A nanobody against subunit F of a Thermoplasmatales A1AO H+ ATPase

The starting design was a nanobody (VHH) that had no reliably predicted placement on its target, subunit F of the A1AO H+ ATPase from Thermoplasmatales. All structures and binding outcomes here were computed, and none rests on a measurement.

Target sequence: MNNICVIGERELITGFKLIGIGDAFEFKDKNDVLRIFNAKKYKYIFLSQSTERYFNENELNILKSSIDPLVIFVPMPGISEEESVFELAKRILGIDIGD

Starting nanobody: QVQLVESGGGLVQAGGSLRLSCAASGRTSSIYEVGWFRQAPGKERDIVAAIKMAGGGTYYADSVKGRFTISRDNAKNTVYLQMNSLKPEDTAVYYCNALIWNRARGRFENSWGQGTQVTVSS

Structure prediction before any mutation:
């Protein structure tokens, strides 16, 4: 049972897929995010920080105050092309992969 | 720092067209995406359209699809919003916004223009 999804840029979702998160969705429209949020299928939704601007203040307050699902805004990878998926996972999930 | 200056607003009859311009200056290479937002009286500011600097991907709000076109002139560091088939409900202050990657702080930051009024009479 997968309790986690990620929504964002292709680069972000590819990185999460590599660490085993299969429910990864490319961001196209804020309504897709709200639909996933309201379906209550996931306990954790990792949402790209770049998508915040698409939501109005009320929608952002709902997303940021939710505890189930918990919405975690994550930075876009690619400060350098070689930033590893493992470093992103460590920052976001507290997962120690391959130490 | 990035500075944005909007122009092209005004009064237009329903069914008419306007082209808004957003001229960017400063550290424009740090801009990830430029968006047009609008705010009508008593309403929250909402995104209208956006264009990514890498790859040129575009976004349009449902209320403007097929009527509005966002584009960029790389030589002028200017983003345009072509607004066709204007309706009275398009009346708002239109703001240009740049989403900027701040490398030193490791996060996205916003830069806003002052806004330009668009008024569509019936």
């Amino acid at each position: 049972m997968n309790n986690i999804c990620v929504i964002g840029e292709r680069e972000l979702i590819t990185g999460f897929k590599l660490i085993g998160i299969g429910d990864a969705f490319e961001f196209k429209d804020k309504n897709d995010v709200l639909r996933i949020f309201n379906a209550k299928k996931y306990k954790y939704i990792f949402l790209s920080q770049s998508t915040e601007r698409y939501f109005n203040e009320n929608e952002l307050n709902i997303l940021k105050s939710s505890i189930d699902p918990l919405v975690i805004f994550v930075p876009m990878p690619g400060i350098s092309e070689e930033e590893s998926v493992f470093e992103l996972a460590k920052r976001i999930l507290g997962i120690d992969i391959g130490d | 720092q990035v500075q944005l200056v909007e122009s092209g607003g005004g009064l237009v009859q329903a069914g008419g067209s306007l082209r808004l311009s957003c001229a960017a200056s400063g550290r424009t290479s740090s801009i990830y995406e430029v968006g047009w937002f609008r705010q009508a009286p008593g309403k929250e500011r909402d995104i209208v359209a956006a264009i990514k600097m890498a790859g040129g991907g575009t976004y349009y709000a449902d209320s403007v699809k097929g009527r509005f076109t966002i584009s960029r002139d790389n030589a002028k560091n200017t983003v345009y919003l072509q607004m066709n088939s204007l309706k009275p409900e398009d009346t708002a202050v239109y703001y240009c916004n740049a989403l900027i990657w701040n490398r030193a702080r490791g996060r996205f930051e916003n830069s806003w223009g002052q806004g330009t009024q668009v008024t569509v009479s019936s």

Residues are numbered sequentially along each chain, not by an antibody scheme. Edited residues belong to the binder, and the residues they contact belong to the target. Each variant was made from, and compared with, the best design so far, called the incumbent.

Variant 1. Lysine went in place of Tyr32 in CDR1, and glutamine in place of Phe108 in CDR3. Neither old residue had assignable contacts. The variant scored below the starting design. Its placement remained uncertain, so no contact explained the decline.

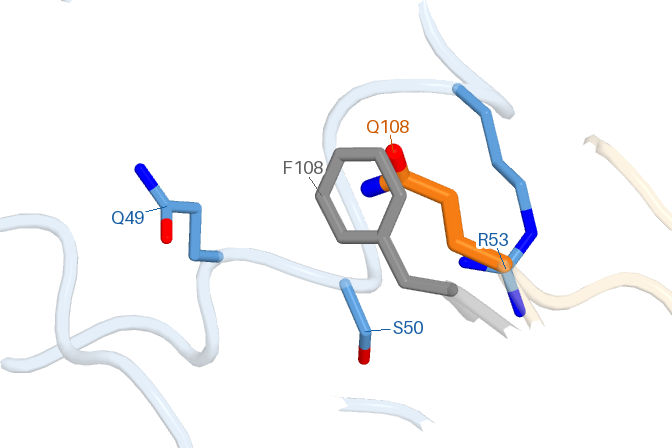
Glutamine in place of Phe108 near target Gln49, Ser50 and Arg53, with the old binder laid onto the new pose (old side chain gray, new orange, target blue). Only one of the repeated predictions is pictured each time, with dashes for its possible hydrogen bonds; the text goes by what most predictions agree on, which may be fewer bonds.

Variant 2. CDR1 received glycine in place of Tyr32 and proline in place of Val34, both without known contacts. The result was expected to be a weaker binder, and it too lacked a dependable pose. Both edits can alter backbone shape and may have disturbed the loop.

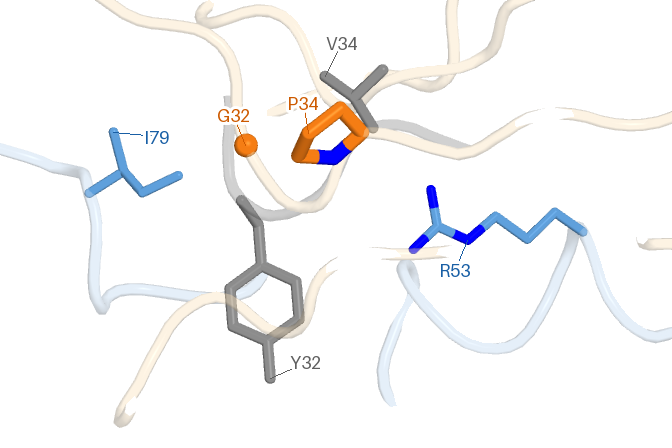
Gly32 and Pro34 near target Arg53 and Ile79, with the old binder laid onto the new pose.

Variant 3. Lysine in place of Tyr32 was paired with aspartate in place of Glu33, again with no contacts to go on. This pair scored below the incumbent, and docking stayed unresolved. Each variant so far had removed the ring at position 32, though never alone.

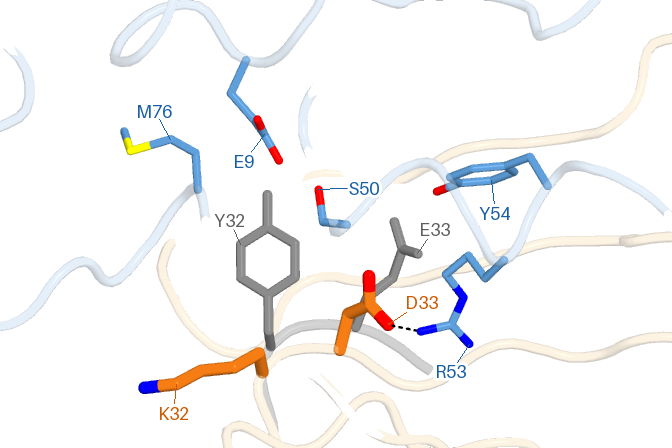
Lys32 and Asp33 with target Glu9, Ser50, Arg53, Tyr54 and Met76.

Variant 4. CDR3 took phenylalanine in place of Leu99 and tryptophan in place of Phe108, neither of which had defined partners. The variant was expected to be a stronger binder and became the incumbent. A credible pose emerged, with Phe99 against Gln49, Ser50, Arg53 and Met76. Trp108 lay against Gln49 and the loop from Met76 to Ile79, hydrogen-bonding to the backbone of Met76 and Pro77. The larger rings probably anchored CDR3 between helix and loop, with the indole supplying a donor that phenylalanine lacks.

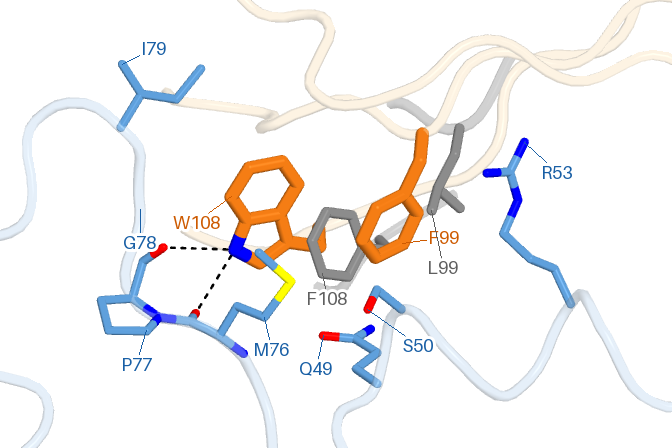
Phe99 and Trp108 with target Gln49, Ser50, Arg53 and Met76 through Ile79.

Variant 5. The edits were tryptophan in place of Gly35 (CDR1), which grazed Arg53, and glutamate in place of Asn97 (CDR3), which hydrogen-bonded to it. The variant scored far below the incumbent. Its pose became uncertain, perhaps because the added bulk crowded the arginine.

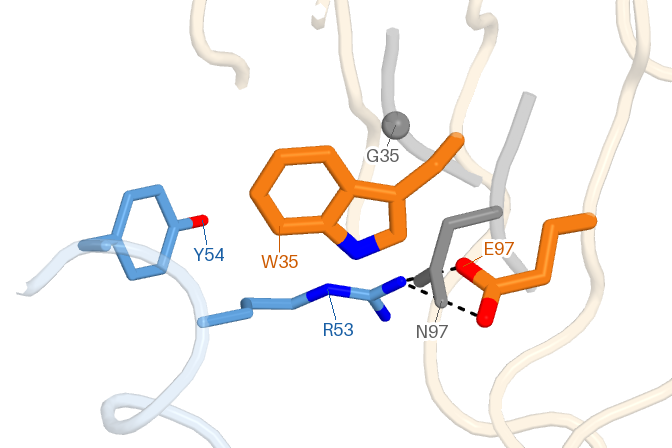
Trp35 and Glu97 beside target Arg53 and Tyr54.

Variant 6. CDR3 received valine in place of Ile100, which had no consistent partner, and tyrosine in place of Arg103, which brushed Ser80. Scoring above the incumbent, this variant succeeded it. Val100 still made no lasting contact, but Tyr103 rested on Ile79, plausibly a better match of ring to hydrophobic side chain, although neither edit was tested alone. The binder's Tyr32, Glu33 and Glu44 also gained packing against Ser50, Arg53 and Asn58, respectively.

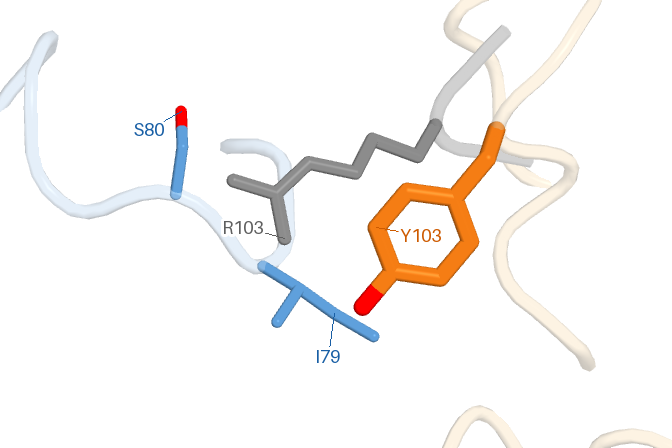
Tyrosine in place of Arg103 beside target Ile79 and Ser80.

Variant 7. Asparagine went in place of Tyr32, which lay against Ser50 and Met76. Aspartate went in place of Trp108, which covered Met76 and Ile79 and bonded to the loop's backbone. A much weaker binder was predicted, with no settled pose. Small polar side chains presumably could not cover this hydrophobic surface.

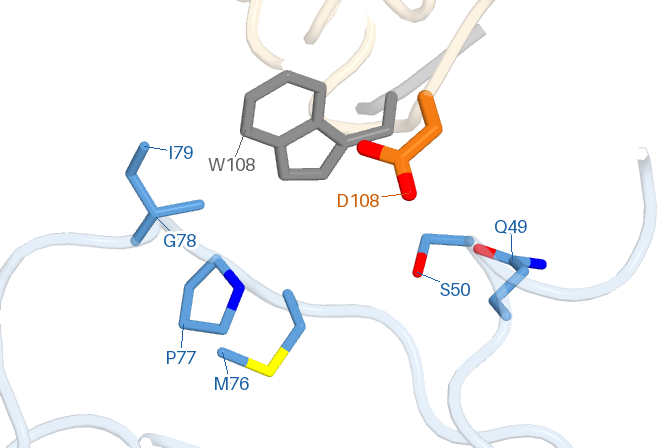
Aspartate in place of Trp108 with target Gln49, Ser50 and Met76 through Ile79.

Variant 8. This variant carried isoleucine in place of Ser30 (CDR1), which grazed Ile79, and tyrosine in place of Asn110 (CDR3), a hydrogen-bond partner of Arg53. It scored far below the incumbent and could not be placed reliably. Loss of the bond to the arginine may have contributed.

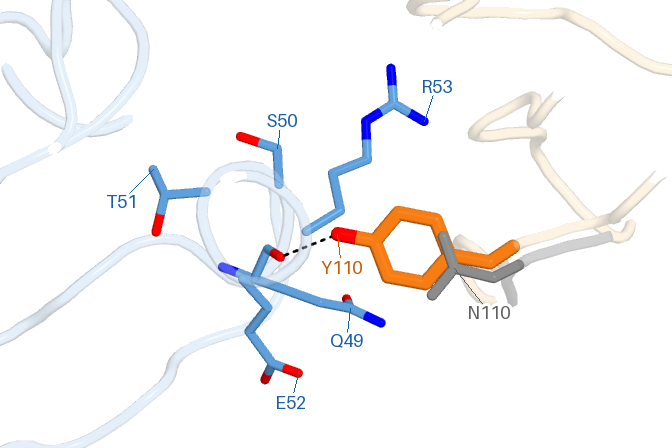
Tyrosine in place of Asn110 near target Gln49 through Arg53.

Variant 9. Tyrosine in place of Asn110, the Arg53 partner, was now combined with glutamate in place of Phe99, which contacted Gln49, Ser50, Arg53 and Met76. The variant was expected to bind much more weakly, and its pose was unresolved. Any attraction to Arg53 apparently failed to offset the lost ring and amide.

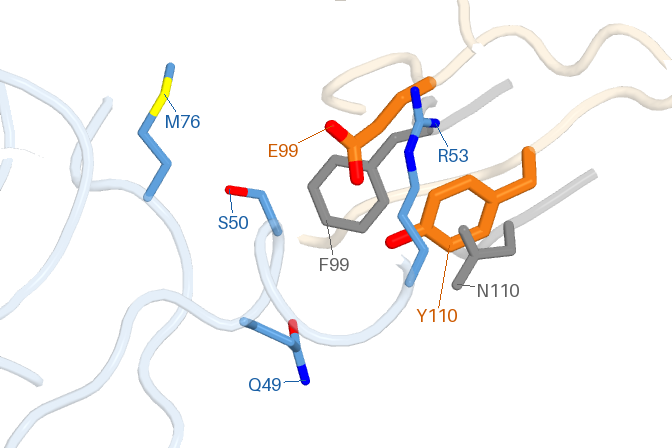
Glu99 and Tyr110 with target Gln49, Ser50, Arg53 and Met76.

Variant 10. CDR1 took aspartate in place of Ser29, which brushed Ile79, and glutamine in place of Glu33. That glutamate lay against Arg53 and Tyr54, forming a salt bridge with the first and a hydrogen bond with the second. The variant fell far below the incumbent, without a dependable placement. Glutamine keeps the length but not the charge, so the missing salt bridge was a likely cause.

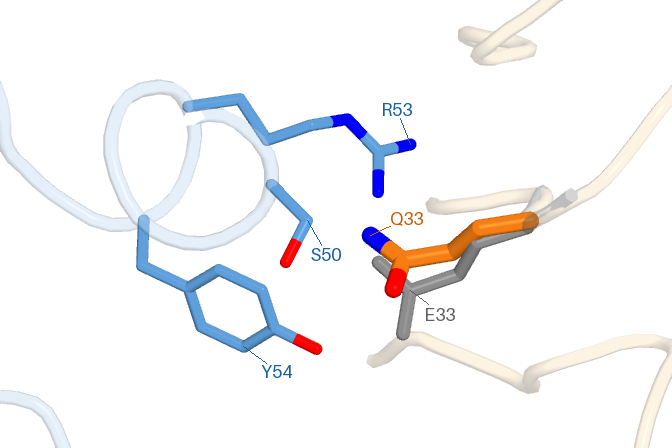
Glutamine in place of Glu33 near target Ser50, Arg53 and Tyr54, with the variant laid onto the earlier pose.

Variant 11. Phenylalanine went in place of Tyr59 (CDR2), which rested on the target's Asp29 and Tyr54, and arginine in place of Phe99, which sat against Gln49, Ser50, Arg53 and Met76. Predicted binding was far weaker, and no clear pose remained. As with glutamate, a charged side chain at 99 seemed a poor substitute for the ring.

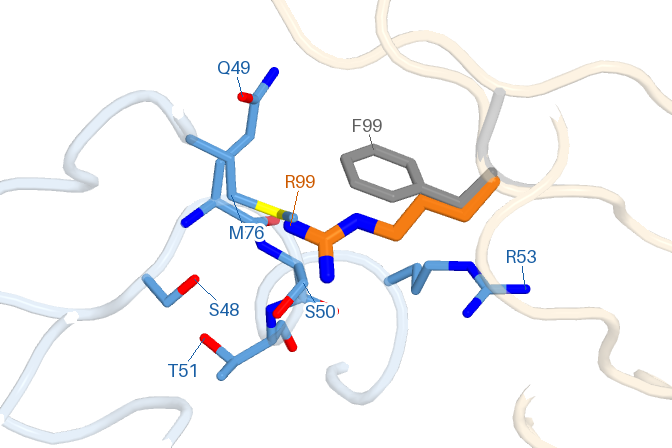
Arginine in place of Phe99 near target Ser48 through Thr51, Arg53 and Met76, with the variant laid onto the earlier pose.

Variant 12. The edits were lysine in place of Ser29, at the edge of Ile79, and phenylalanine in place of Tyr32, on Ser50 and Met76. The variant was expected to be a stronger binder and took over as incumbent. The pose shifted, bringing Phe32 against Met76, Ala89 and Leu93, while Lys29 only skimmed Val85 and Phe86. The binder's Lys52, Ala54 and Tyr103 gained packing on Leu93, Phe86 and Ser80, respectively, while its Glu33 and Phe37 lost packing on Arg53. Dropping the hydroxyl may have let the ring settle against the hydrophobic helix face.

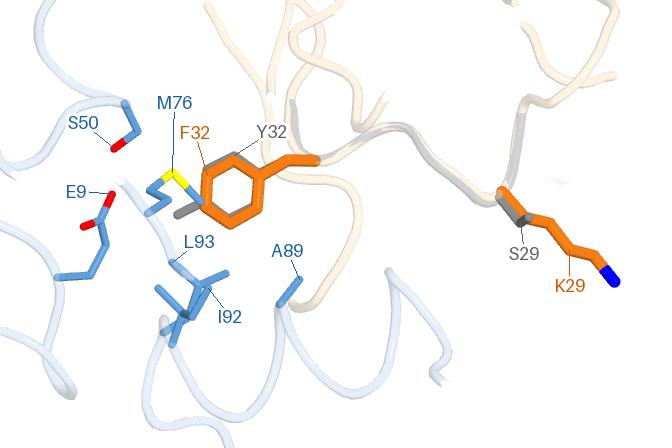
Phe32 and Lys29 with target Glu9, Ser50, Met76, Ala89, Ile92 and Leu93, with the old binder laid onto the new pose.

Variant 13. Asparagine went in place of Ser30, which now grazed Val85. Tyrosine went in place of Trp108, which contacted Gln49, Met76 and Ile79 and bonded to the Pro77 backbone. The variant scored far below the incumbent, and its placement was uncertain. Tyrosine probably could not reproduce the indole's breadth and bonding geometry.

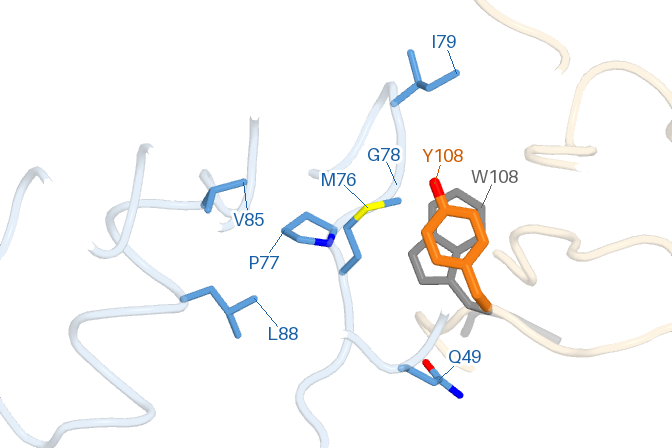
Tyrosine in place of Trp108 with target Gln49, Met76 through Ile79, Val85 and Leu88.

Variant 14. Tyrosine went in place of both Phe32, which lay on Met76, Ala89 and Leu93, and Trp108, the partner of the Pro77 backbone. A much weaker binder was expected, although a pose survived. Both tyrosines packed only on Met76, and Tyr108 bonded to Gln49 through its own backbone. The binder's Phe37 and Glu44 gained contact with Arg53 and Glu57, but its Asp46, Lys52 and Ala54 lost their hold on Asn56, Leu93 and Phe86. Retreat from both the loop and the hydrophobic helix likely explained the drop.

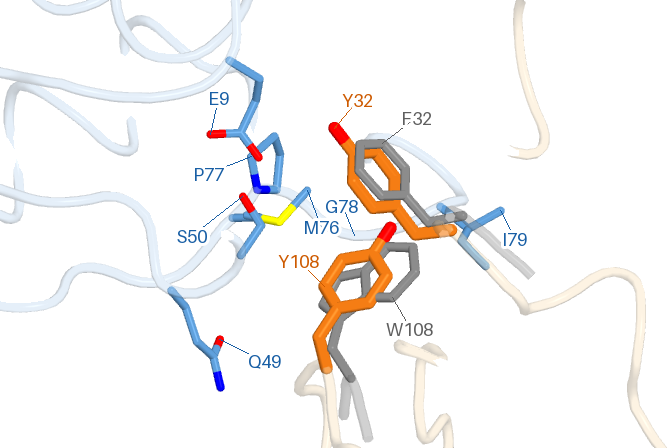
Tyr32 and Tyr108 with target Glu9, Gln49, Ser50 and Met76 through Ile79.

Variant 15. CDR3 took methionine in place of Phe99, the ring on Gln49, Ser50, Arg53 and Met76, and tyrosine in place of Trp101, which covered Gly78, Ile79 and Val85 and bonded to the Ile79 backbone. The variant scored far below the incumbent, with docking unresolved. Either edit could have been responsible, since one removed a rigid ring and the other an indole.

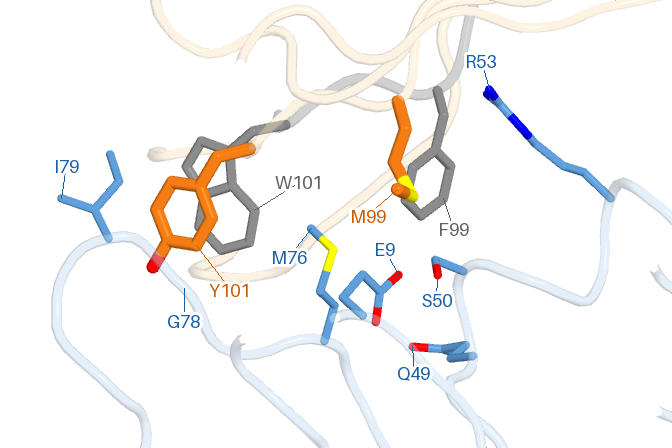
Met99 and Tyr101 with target Glu9, Gln49, Ser50, Arg53, Met76, Gly78 and Ile79.

Variant 16. Proline went in place of Glu33, which bonded to Arg53 and Tyr54, and aspartate in place of Asn97, another Arg53 partner. This was expected to be a far weaker binder, and it had no reliable pose. Proline cannot form the salt bridge, and an acid at 97 evidently did not compensate.

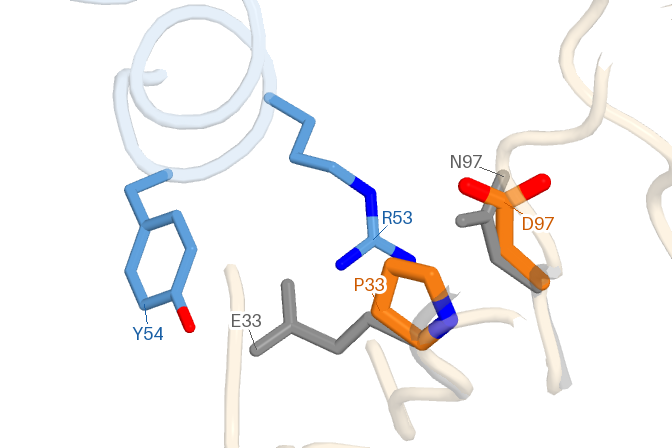
Pro33 and Asp97 near target Arg53 and Tyr54, with the variant laid onto the earlier pose.

Variant 17. The edits were tyrosine in place of Lys52 (CDR2), which leaned on Leu93, and aspartate in place of Asn110, which bonded to Arg53. The variant scored far below the incumbent and lost its defined placement. Aspartate might have paired with the arginine, so the contacts offered no clear explanation.

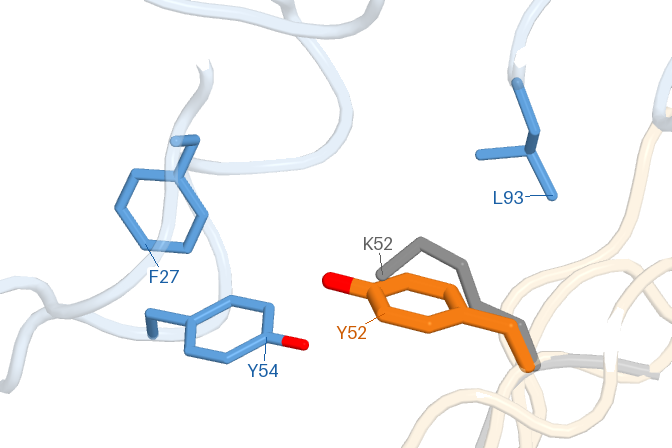
Tyrosine in place of Lys52 near target Phe27, Tyr54 and Leu93, with the variant laid onto the earlier pose.

Variant 18. Threonine went in place of Ser30, on the fringe of Val85, and histidine in place of Asn110, beside Arg53. Much weaker binding was predicted, without a trustworthy pose. Every replacement of Asn110 had accompanied a large decline, suggesting that its neutral amide suited the arginine, though each came with a second edit.

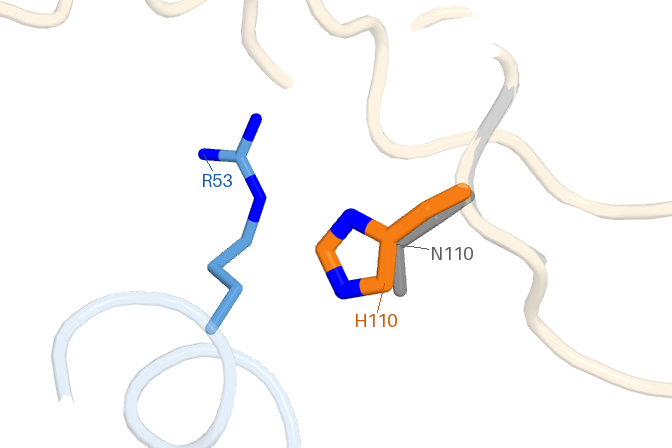
Histidine in place of Asn110 near target Arg53, with the variant laid onto the earlier pose.

Variant 19. Tyrosine went in place of Phe32, on Met76, Ala89 and Leu93. Proline went in place of Tyr103, which spanned Ile79, Ser80, Glu81 and Val85 and bonded to the Glu83 backbone. The variant scored below the incumbent. Pro103 made no persistent contact, and Tyr32 kept Met76 and Leu93 but, like the binder's Ala54, lost Ala89. The binder's Glu33 and Phe37 gained packing on Arg53, and its Glu44 on Glu57. These gains apparently did not make up for reduced coverage of the loop and helix.

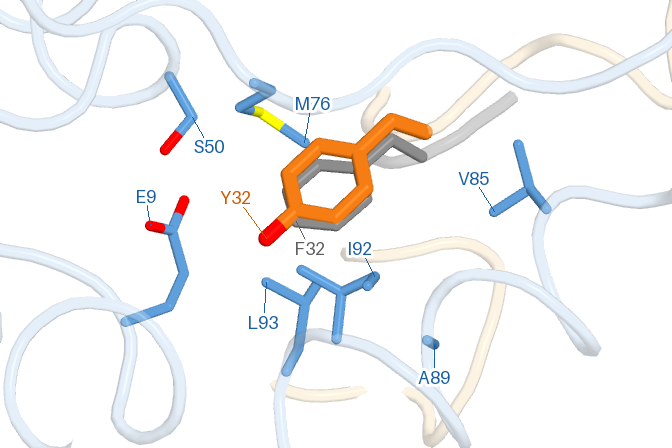
Tyrosine in place of Phe32 with target Glu9, Ser50, Met76, Val85, Ala89, Ile92 and Leu93.

Variant 12 was the best design overall, carrying Lys29, Phe32, Phe99, Val100, Tyr103 and Trp108. It had a confidently modelled interface and scored far above the starting design.

Final nanobody: QVQLVESGGGLVQAGGSLRLSCAASGRTKSIFEVGWFRQAPGKERDIVAAIKMAGGGTYYADSVKGRFTISRDNAKNTVYLQMNSLKPEDTAVYYCNAFVWNYARGRWENSWGQGTQVTVSS

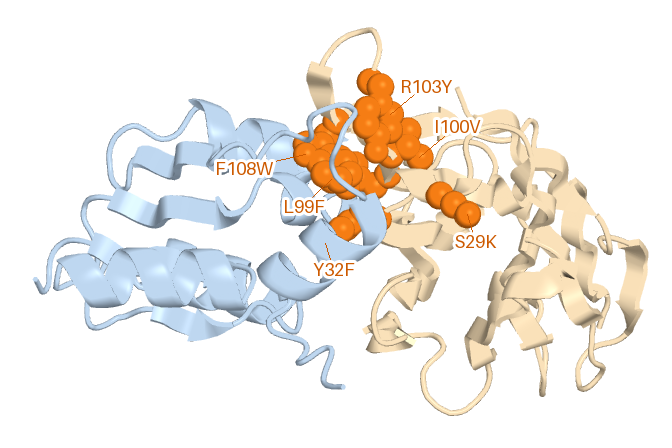
The final complex, with the target pale blue, the binder pale orange and side chains that differ from the start as orange spheres.

The predictions favored aromatic side chains around the target's Met76 and the loop that follows it. These were phenylalanine at binder position 99, tryptophans at 101 and 108 bonding to the loop's backbone, and tyrosine at 103. Phenylalanine at 32 reached the target's Ala89 and Leu93, with the binder's Lys52 and Ala54 extending contact along that helix.

The target's Arg53 was best served by the binder's Glu33, Asn97 and Asn110, while its Tyr54 met the binder's Glu33, Ile47 and Tyr59. Framework residues Glu44 and Asp46 bonded to the target's stretch from Asn56 to Asn58. The binder's Glu44 and Asp62 sat near like charges, the target's Glu57 and Asp29, but neither was edited.

Since edits always came in pairs, single-position preferences remained inferences. On that basis, the predictions argued against non-aromatic residues at 32 and 99, smaller side chains at 101 and 108, proline at 103, and replacing Arg53's polar partners, even with acids that might seem to complement it.